# Reshaping a nanobody against the glycine cleavage system H protein

A glutamate on a helix stood out at this site on the bacterial glycine cleavage system H protein. In the starting model, a nanobody met it with a salt bridge, hydrogen bonds and nonpolar side chains all at once. The structures and binding effects described here were inferred by computation, and none was observed in an experiment.

Target: MNIPQDLKYTQDHEWVRIEGDEATVGITDFAQGELGDIVYIEVETVGESLDKEAVFGTVEAVKTVSDLFLPLSGEIKVFNEELEDSPELVNDDPYDQGWIIKMKISDLSQIEALLTHEGYQAVIS

Starting nanobody: QLQLVESGGGLVQAGGSMRLSCAASRNILAFSMGWHRQAPGKQRELVAKITSRGTDYADSVKGRFTISRDNTKNTVYLQMNSLKVEDTAVYYCAAGLGGFSPHYWGQGTQVTVSS

Predicted starting complex, target first:
Amino acid sequence: MNIPQDLKYTQDHEWVRIEGDEATVGITDFAQGELGDIVYIEVETVGESLDKEAVFGTVEAVKTVSDLFLPLSGEIKVFNEELEDSPELVNDDPYDQGWIIKMKISDLSQIEALLTHEGYQAVIS
Amino acid sequence: QLQLVESGGGLVQAGGSMRLSCAASRNILAFSMGWHRQAPGKQRELVAKITSRGTDYADSVKGRFTISRDNTKNTVYLQMNSLKVEDTAVYYCAAGLGGFSPHYWGQGTQVTVSS
């Protein structure tokens, strides 16, 4: 199970790469494995400012649909449009090509509450 | 793959109490967990769920049923108090990610409430 040490994580299996007041968000290798083959990703919230833990989109796999929860309060800036034609990038490369959104963080103090890789390892062990 | 095995069902008098257990084959902290039930001739319905955000209950069981979990034992519980004949059903343990729709299910355990 790949859990990059330089990322932050949520209890809902989102990963977060933080660069200043900007973040890239996707779902973890654990989550894509549990969901199985991903066939569709919907994000209709680009341009919206949402609170931490608000639903910002959905992931549809063959067997189920799962909500995507915003890890930090902020504005959703970009959806990864490669996922429209190639949603399997989330399965194949969850931490790189499989990123889902980029966002601007409105409350940097919330970063401290995100899980480290050790904290996330404990969740999925 | 996550395997779920329910236990604790059986016959109970109306007004009585019963505790169902659900043993999981792996660490359950990663999952939203819940109980559903299906009475004869009815659709399966959510009874209770426990997620990272807390607990939620069907209106018909609020105040009478309590979902809880013991992560050290990989076990989820449903405490059922003040049971009614209408609570008679097969009860299923369920698990999923994010709490939207579960996709792992147990085999079910029968609960029969007699008057």

Residues are numbered sequentially along each chain, without an antibody numbering scheme. The glutamate was target Glu34, and binder Arg26, Phe31, Leu97, His103 and Tyr104 surrounded it. In the binder's first recognition loop, CDR1, Ala30 rested against target Phe30, Val123 and Ile124 while its backbone hydrogen-bonded to target His13. CDR2 met target Asp12 through Ser52 and Arg53, and CDR3 reached a target strand at Thr64.

Each mutant was built from and compared with the parent sequence, meaning the best nanobody up to that point.

## Mutant 1

Phe31 to Tyr, Arg53 to Gly and Phe100 to Tyr were together predicted to be damaging. Binder Tyr31 gained a hydrogen bond to target Glu34 but lost contact with target Phe30. Glycine at 53 gave up the salt bridge to target Asp12 and the packing against target Phe69, while neither ring at 100 found a steady partner. Binder Leu29 also came away from target Val123.

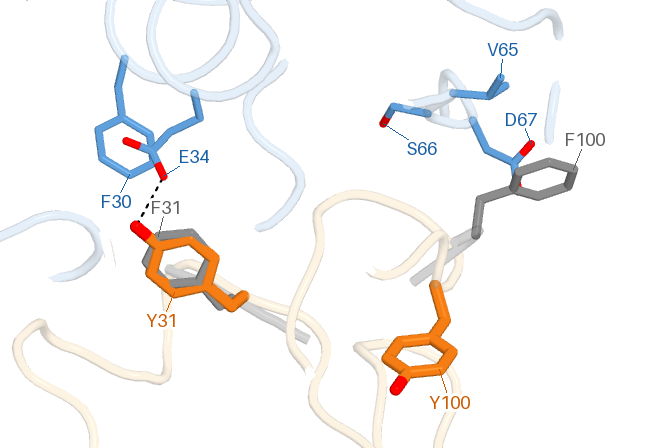
Phe31 to Tyr and Phe100 to Tyr, with old side chains in gray, new ones in orange, and target Phe30, Glu34 and Val65 in blue. Here and below, any dashes link polar atoms that lie close in one sampled model; the discussion ignores those that don't recur across predictions.

## Mutant 2

The combination of Ser52 to Thr, Arg53 to Gln and Tyr104 to Phe was predicted to be damaging. Binder Thr52 kept the hydrogen bond to target Asp12, but neutral Gln53 could not form the salt bridge. Removing the hydroxyl at 104 removed its hydrogen bond to target Glu34, and binder Phe31 left target Phe30. Any of these losses could have contributed.

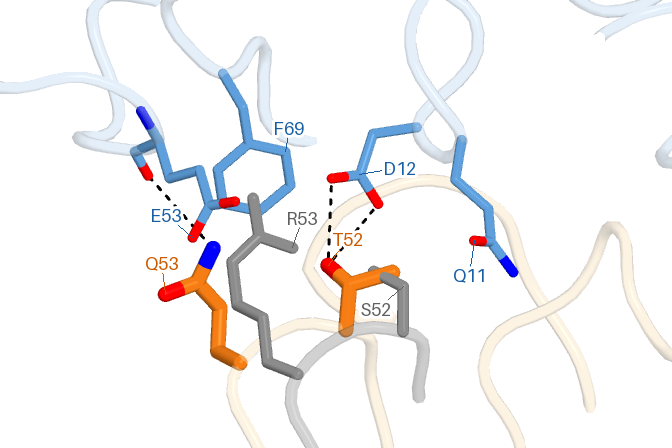
Arg53 to Gln and Ser52 to Thr beside target Gln11, Asp12, Glu53 and Phe69.

## Mutant 3

With Asn27 to His, Arg53 to Ile and Leu97 to Gln, the predicted effect was severely damaging. The complex could not be modelled reliably, so the new contacts were unknown. The mutations took away the charge facing target Asp12 and put a polar amide where leucine had lain against target Ala31, Glu34 and Leu35, both plausible costs.

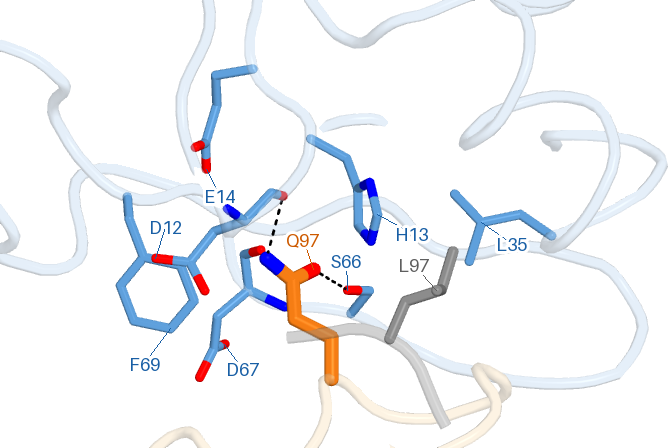
Leu97 to Gln among target His13, Leu35, Ser66 and Asp67.

## Mutant 4

Changing Asn27 to Asp, Arg53 to Met and His103 to Thr was predicted to be highly damaging. No trustworthy binding geometry emerged. In the parent sequence these residues had made polar contacts: Asn27 with the target backbone at Ala122 and Ser125, Arg53 with target Asp12, and His103 with the backbone of target Glu34. Their separate contributions could not be untangled.

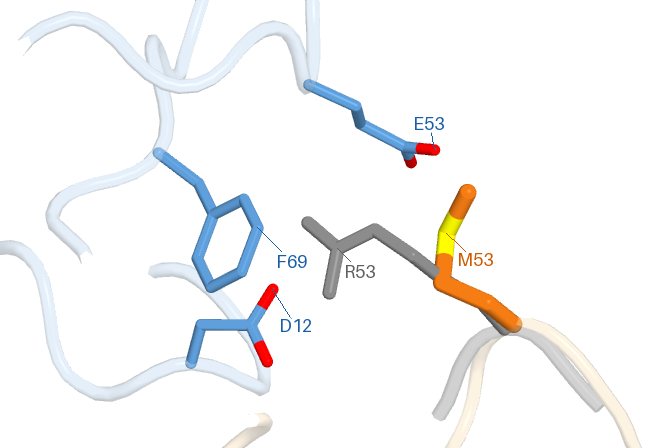
Arg53 to Met, laid onto the parent's pose, with target Asp12, Glu53 and Phe69.

## Mutant 5

Asn27 to Gly, Leu97 to Val and Phe100 to Trp were predicted to be tolerated, with no clear change, and were not carried forward. Binder Gly27 lost the asparagine's hydrogen bonds. Val97 lay against target His13, Glu34 and Leu35, and its backbone hydrogen-bonded to target Ser66. Binder Trp100 only grazed target Val65 and Asp67. Gains and losses may have cancelled.

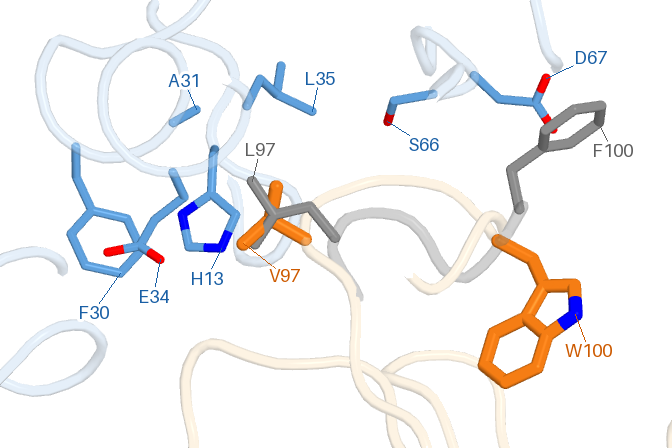
Leu97 to Val and Phe100 to Trp near target His13, Leu35, Ser66 and Asp67.

## Mutant 6

The mutant carrying Leu29 to Asn, Ala30 to Leu and Tyr104 to Phe was predicted to be severely damaging to binding. It had no dependable placement on the target. Leucine may have crowded the alanine's spot against target Phe30, Val123 and Ile124, although a nonpolar partner for target Val123 and a hydroxyl for target Glu34 disappeared too.

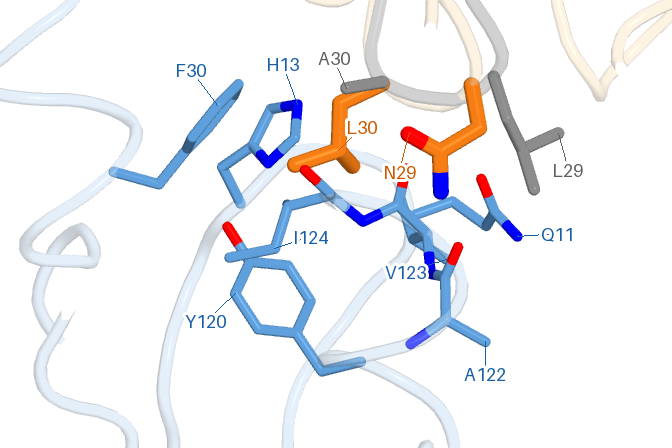
Ala30 to Leu and Leu29 to Asn, superimposed on the parent's pose, with target His13, Phe30, Val123 and Ile124.

## Mutant 7

On its own, Ala30 to Tyr was predicted to be highly damaging. The nanobody's position became uncertain. Alanine had set its methyl group against nonpolar target residues while its backbone reached target His13, and such a close approach probably left no room for an aromatic ring.

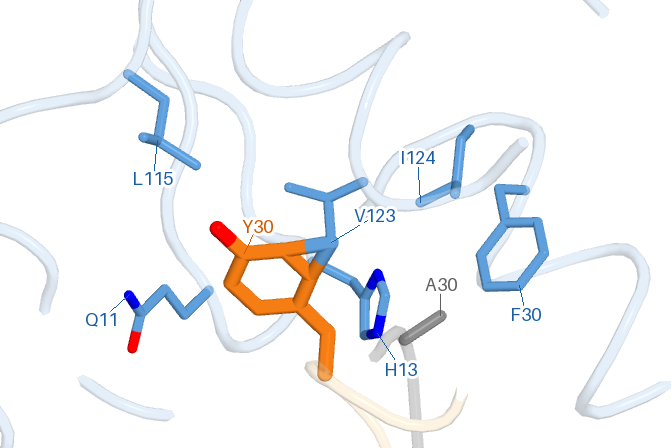
Ala30 to Tyr with target His13, Phe30, Val123 and Ile124.

## Mutant 8

His103 to Phe was predicted to be advantageous, and this mutant became the parent sequence. Histidine had hydrogen-bonded to the backbone of target Glu34, whereas phenylalanine spread across target Glu34, Leu35, Lys63 and Thr64. Even charged residues offer nonpolar carbon along their side chains, and covering it may have outweighed the lost bond.

Elsewhere, binder Ala30 gained a backbone hydrogen bond with target Val123, binder Ser52 met target Gln11, and binder Leu97 met target His13.

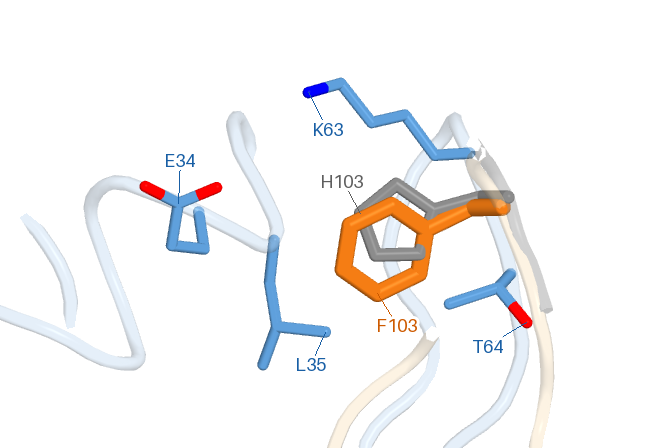
His103 to Phe beside target Glu34, Leu35, Lys63 and Thr64.

## Mutant 9

For Asn27 to Gly, Leu97 to Met and Phe103 to Glu, the predicted effect was severely damaging. Binder Met97 still packed broadly, but Gly27 let go of target Ser125, and Glu103 hardly reached the patch that phenylalanine had covered. Because Gly27 had appeared in a tolerated mutant, a negative charge near target Glu34 was a likelier cause, though it was not tested alone.

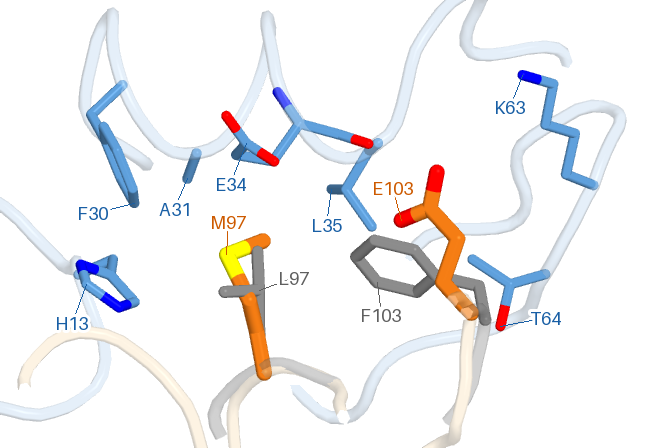
Leu97 to Met and Phe103 to Glu with target His13, Glu34, Leu35 and Lys63.

## Mutant 10

The single mutation Arg53 to Gly was predicted to be damaging. Arginine had paired with target Asp12 and leaned on target Glu53 and Phe69, and glycine kept none of this. A long, positively charged side chain appeared to suit this acidic corner.

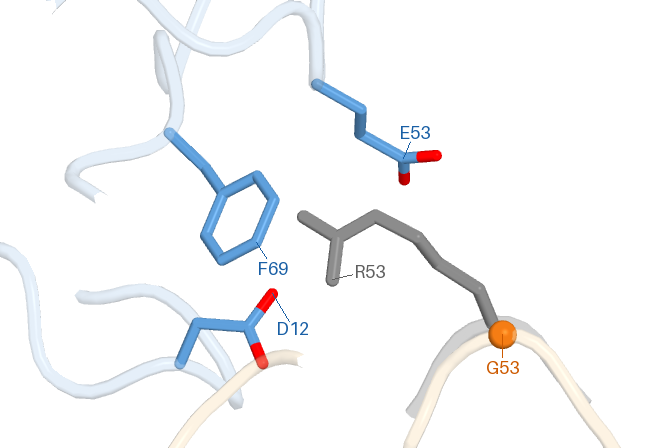
Arg53 to Gly near target Asp12, Glu53 and Phe69.

## Mutant 11

Mutating Phe31 to Arg was predicted to be highly damaging. No reliable complex remained to inspect. The binder's ring had rested on target Phe30 and Glu34, so the result suggested that nonpolar packing mattered more here than a possible charge pair with the glutamate.

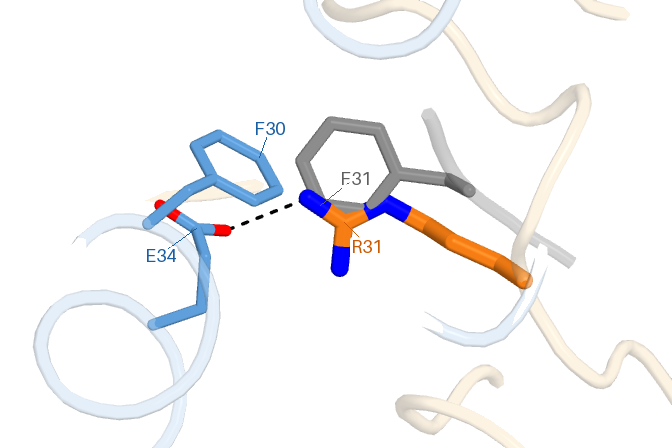
Phe31 to Arg beside target Phe30 and Glu34.

## Mutant 12

Phe103 to Ser was predicted to be damaging. Serine only brushed target Glu34 and Thr64 and no longer reached target Leu35 or Lys63. Binder Arg53 gained a hydrogen bond to the backbone of target Glu53, and binder Leu97 touched target Glu34, but these additions apparently could not replace the ring.

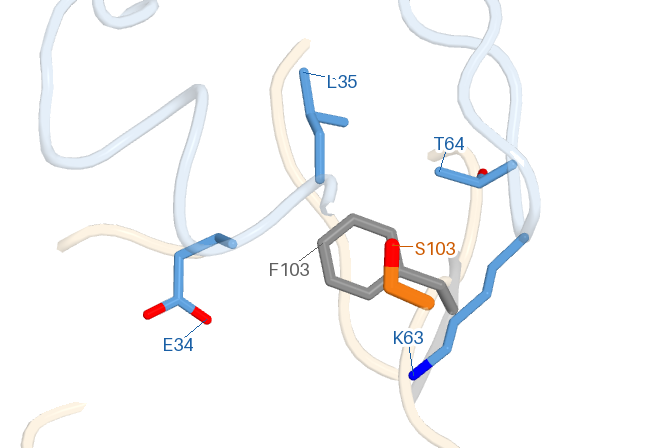
Phe103 to Ser with target Glu34, Leu35, Lys63 and Thr64.

## Mutant 13

The predicted effect of Leu97 to Tyr was severely damaging. Leucine had nestled among target His13, Ala31 and Leu35, and with tyrosine the binding arrangement was unclear. Since valine and methionine had both been modelled in this space, the rigid, hydroxyl-tipped ring was probably a poor fit.

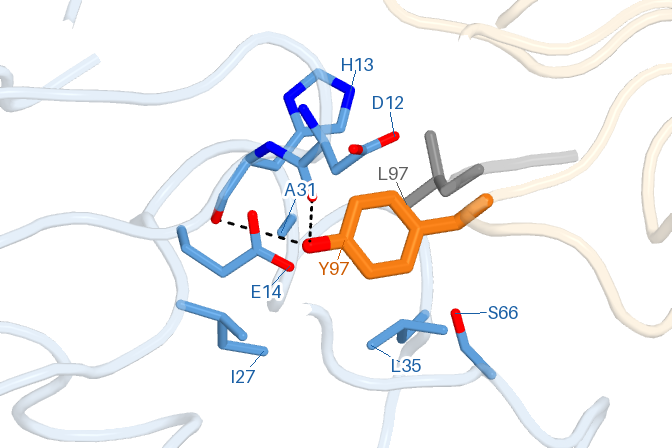
Leu97 to Tyr among target His13, Ala31, Leu35 and Ser66.

## Mutant 14

Together, Leu97 to Ile, Ser101 to Met and Phe103 to Asn were predicted to be damaging. Binder Ile97 kept leucine's partners, but Met101 lost the hydrogen bonds to target Thr64 and Val65. Binder Asn103 traded broad packing for a hydrogen bond to the backbone of target Glu34. Farther off, the losses included binder Arg26's salt bridge to that glutamate and binder Phe31's contact with target Phe30.

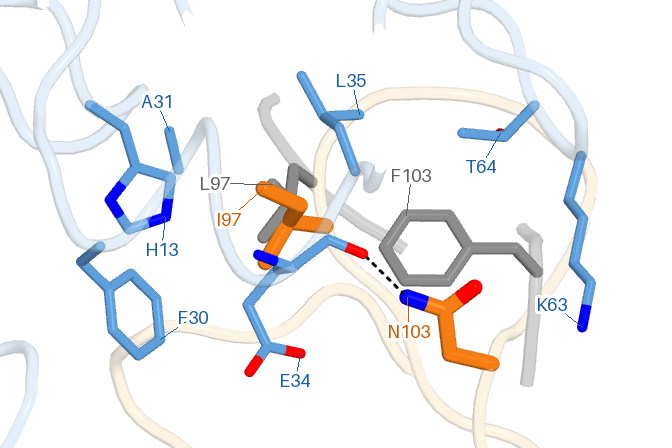
Leu97 to Ile and Phe103 to Asn near target His13, Glu34, Leu35 and Thr64.

## Mutant 15

Combining Asn27 to Ser, Ser52 to His and Phe103 to Lys was predicted to be damaging. Binder Lys103 formed a salt bridge and a hydrogen bond with target Glu34, yet abandoned target Leu35, Lys63 and Thr64. Binder His52 kept the bond to target Asp12, while Ser27 scarcely met target Ser125 and binder Phe31 left target Phe30. A new salt bridge did not guarantee a better design.

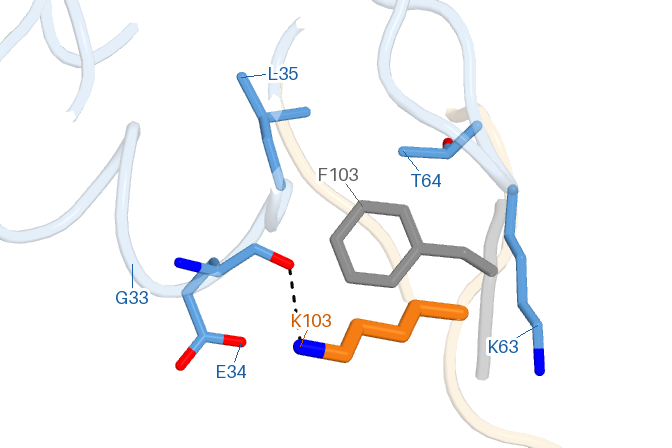
Phe103 to Lys beside target Glu34, Leu35, Lys63 and Thr64.

## Mutant 16

Leu29 to Arg, Ser52 to His and Phe100 to Gln were predicted to be advantageous as a set, and all entered the parent sequence. Binder Arg29 exchanged packing on target Val123 for a hydrogen bond to the backbone of target Ala122, and His52 added packing against target Asp12. Where binder Phe100 had lacked a lasting partner, Gln100 lay against target Val65 and paired with it backbone to backbone. That pairing may have helped, but no mutation could be credited alone.

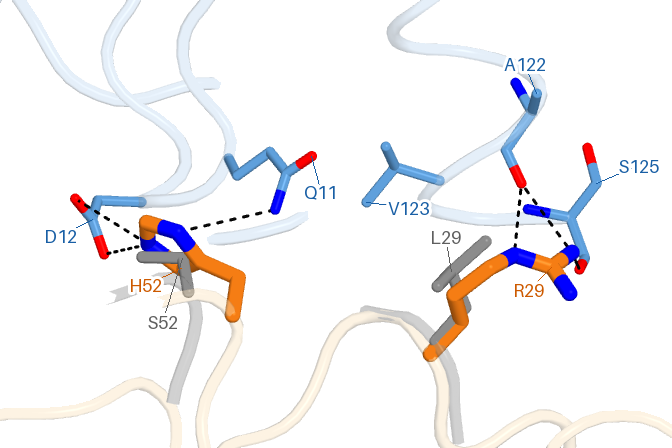
Ser52 to His and Leu29 to Arg with target Gln11, Asp12, Ala122 and Val123.

## Mutant 17

Changing Ala30 to Val was predicted to be severely damaging. Valine retained all of alanine's contacts, so these did not explain the drop. However, binder Phe31 lost target Phe30, and binder Gln100 stopped packing against target Val65. The extra bulk may have nudged the interface out of place, in keeping with the leucine and tyrosine results at position 30.

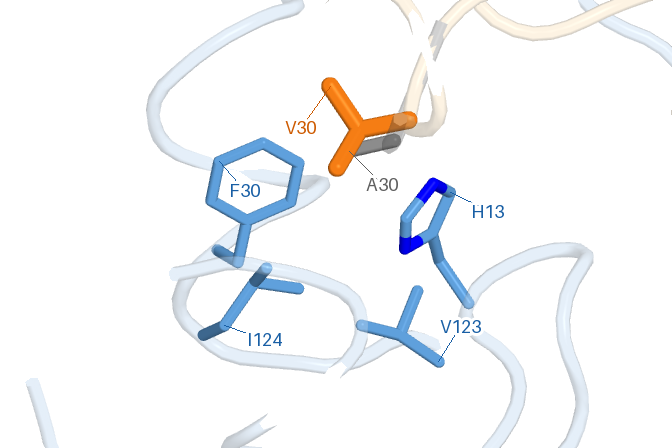
Ala30 to Val among target His13, Phe30, Val123 and Ile124.

## Mutant 18

With Asn27 to His, Arg29 to Phe and Phe103 to Arg, the predicted effect was advantageous, and all were kept. Binder His27 stayed against target Ser125 without the earlier hydrogen bond, and Phe29 restored packing on target Val123. Binder Arg103 hydrogen-bonded to the backbone of target Glu34, lay along target Lys63 and Thr64, and bonded to that threonine through its own backbone. This reach may have offset the like charge of target Lys63.

Binder Gly98 and Ser101 also gained backbone pairings with target Asp67 and Val65, respectively. Which mutation mattered most remained unresolved.

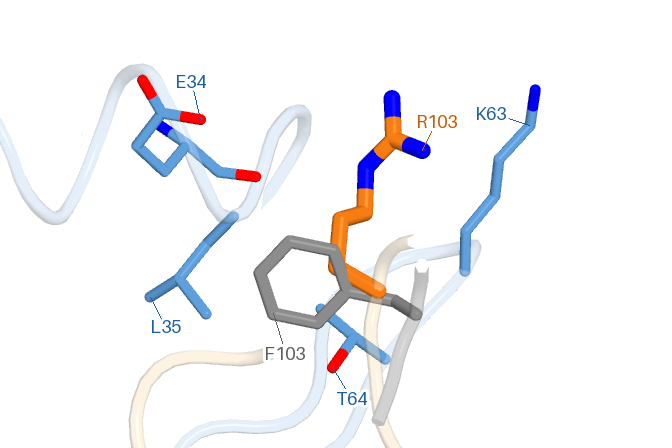
Phe103 to Arg beside target Glu34, Leu35, Lys63 and Thr64.

## What this target wants from a binder

Mutant 18 was the best design overall, predicted to be far better than the start and modelled with a confident interface. It differed from the starting nanobody at His27, Phe29, His52, Gln100 and Arg103.

Final nanobody: QLQLVESGGGLVQAGGSMRLSCAASRHIFAFSMGWHRQAPGKQRELVAKITHRGTDYADSVKGRFTISRDNTKNTVYLQMNSLKVEDTAVYYCAAGLGGQSPRYWGQGTQVTVSS

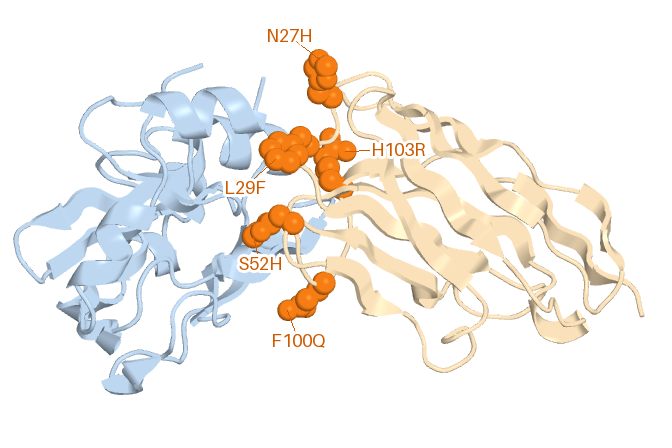
The whole final complex, with the target in pale blue, the binder in pale orange and side chains that differ from the start as orange spheres.

The predictions favored a closely fitted nonpolar core on the binder: tiny Ala30 against target Phe30, Val123 and Ile124, aromatic Phe31 beside it, and a medium aliphatic residue such as Leu97 between target His13 and Leu35. Around that core they favored positively charged Arg53 facing target Asp12 and Glu53. Binder Arg26 and Tyr104 remained polar partners for target Glu34, although neither was tested alone.

The predicted gains came outside the core. Binder position 103 did best with a large side chain that spanned target Glu34, Lys63 and Thr64, as phenylalanine did in a single mutant and arginine did in a combination. The improved designs also brought binder Phe29 onto target Val123, binder His52 against target Asp12, and the CDR3 backbone alongside the target strand from Thr64 to Asp67.

The predictions argued against enlarging binder Ala30, putting arginine at 31 or tyrosine at 97, removing Arg53, and placing a small or possibly an acidic residue at 103. Every mutant seen to lose the contact between binder Phe31 and target Phe30 fared worse, so the favored route was to add contacts at the edges while leaving the core in place.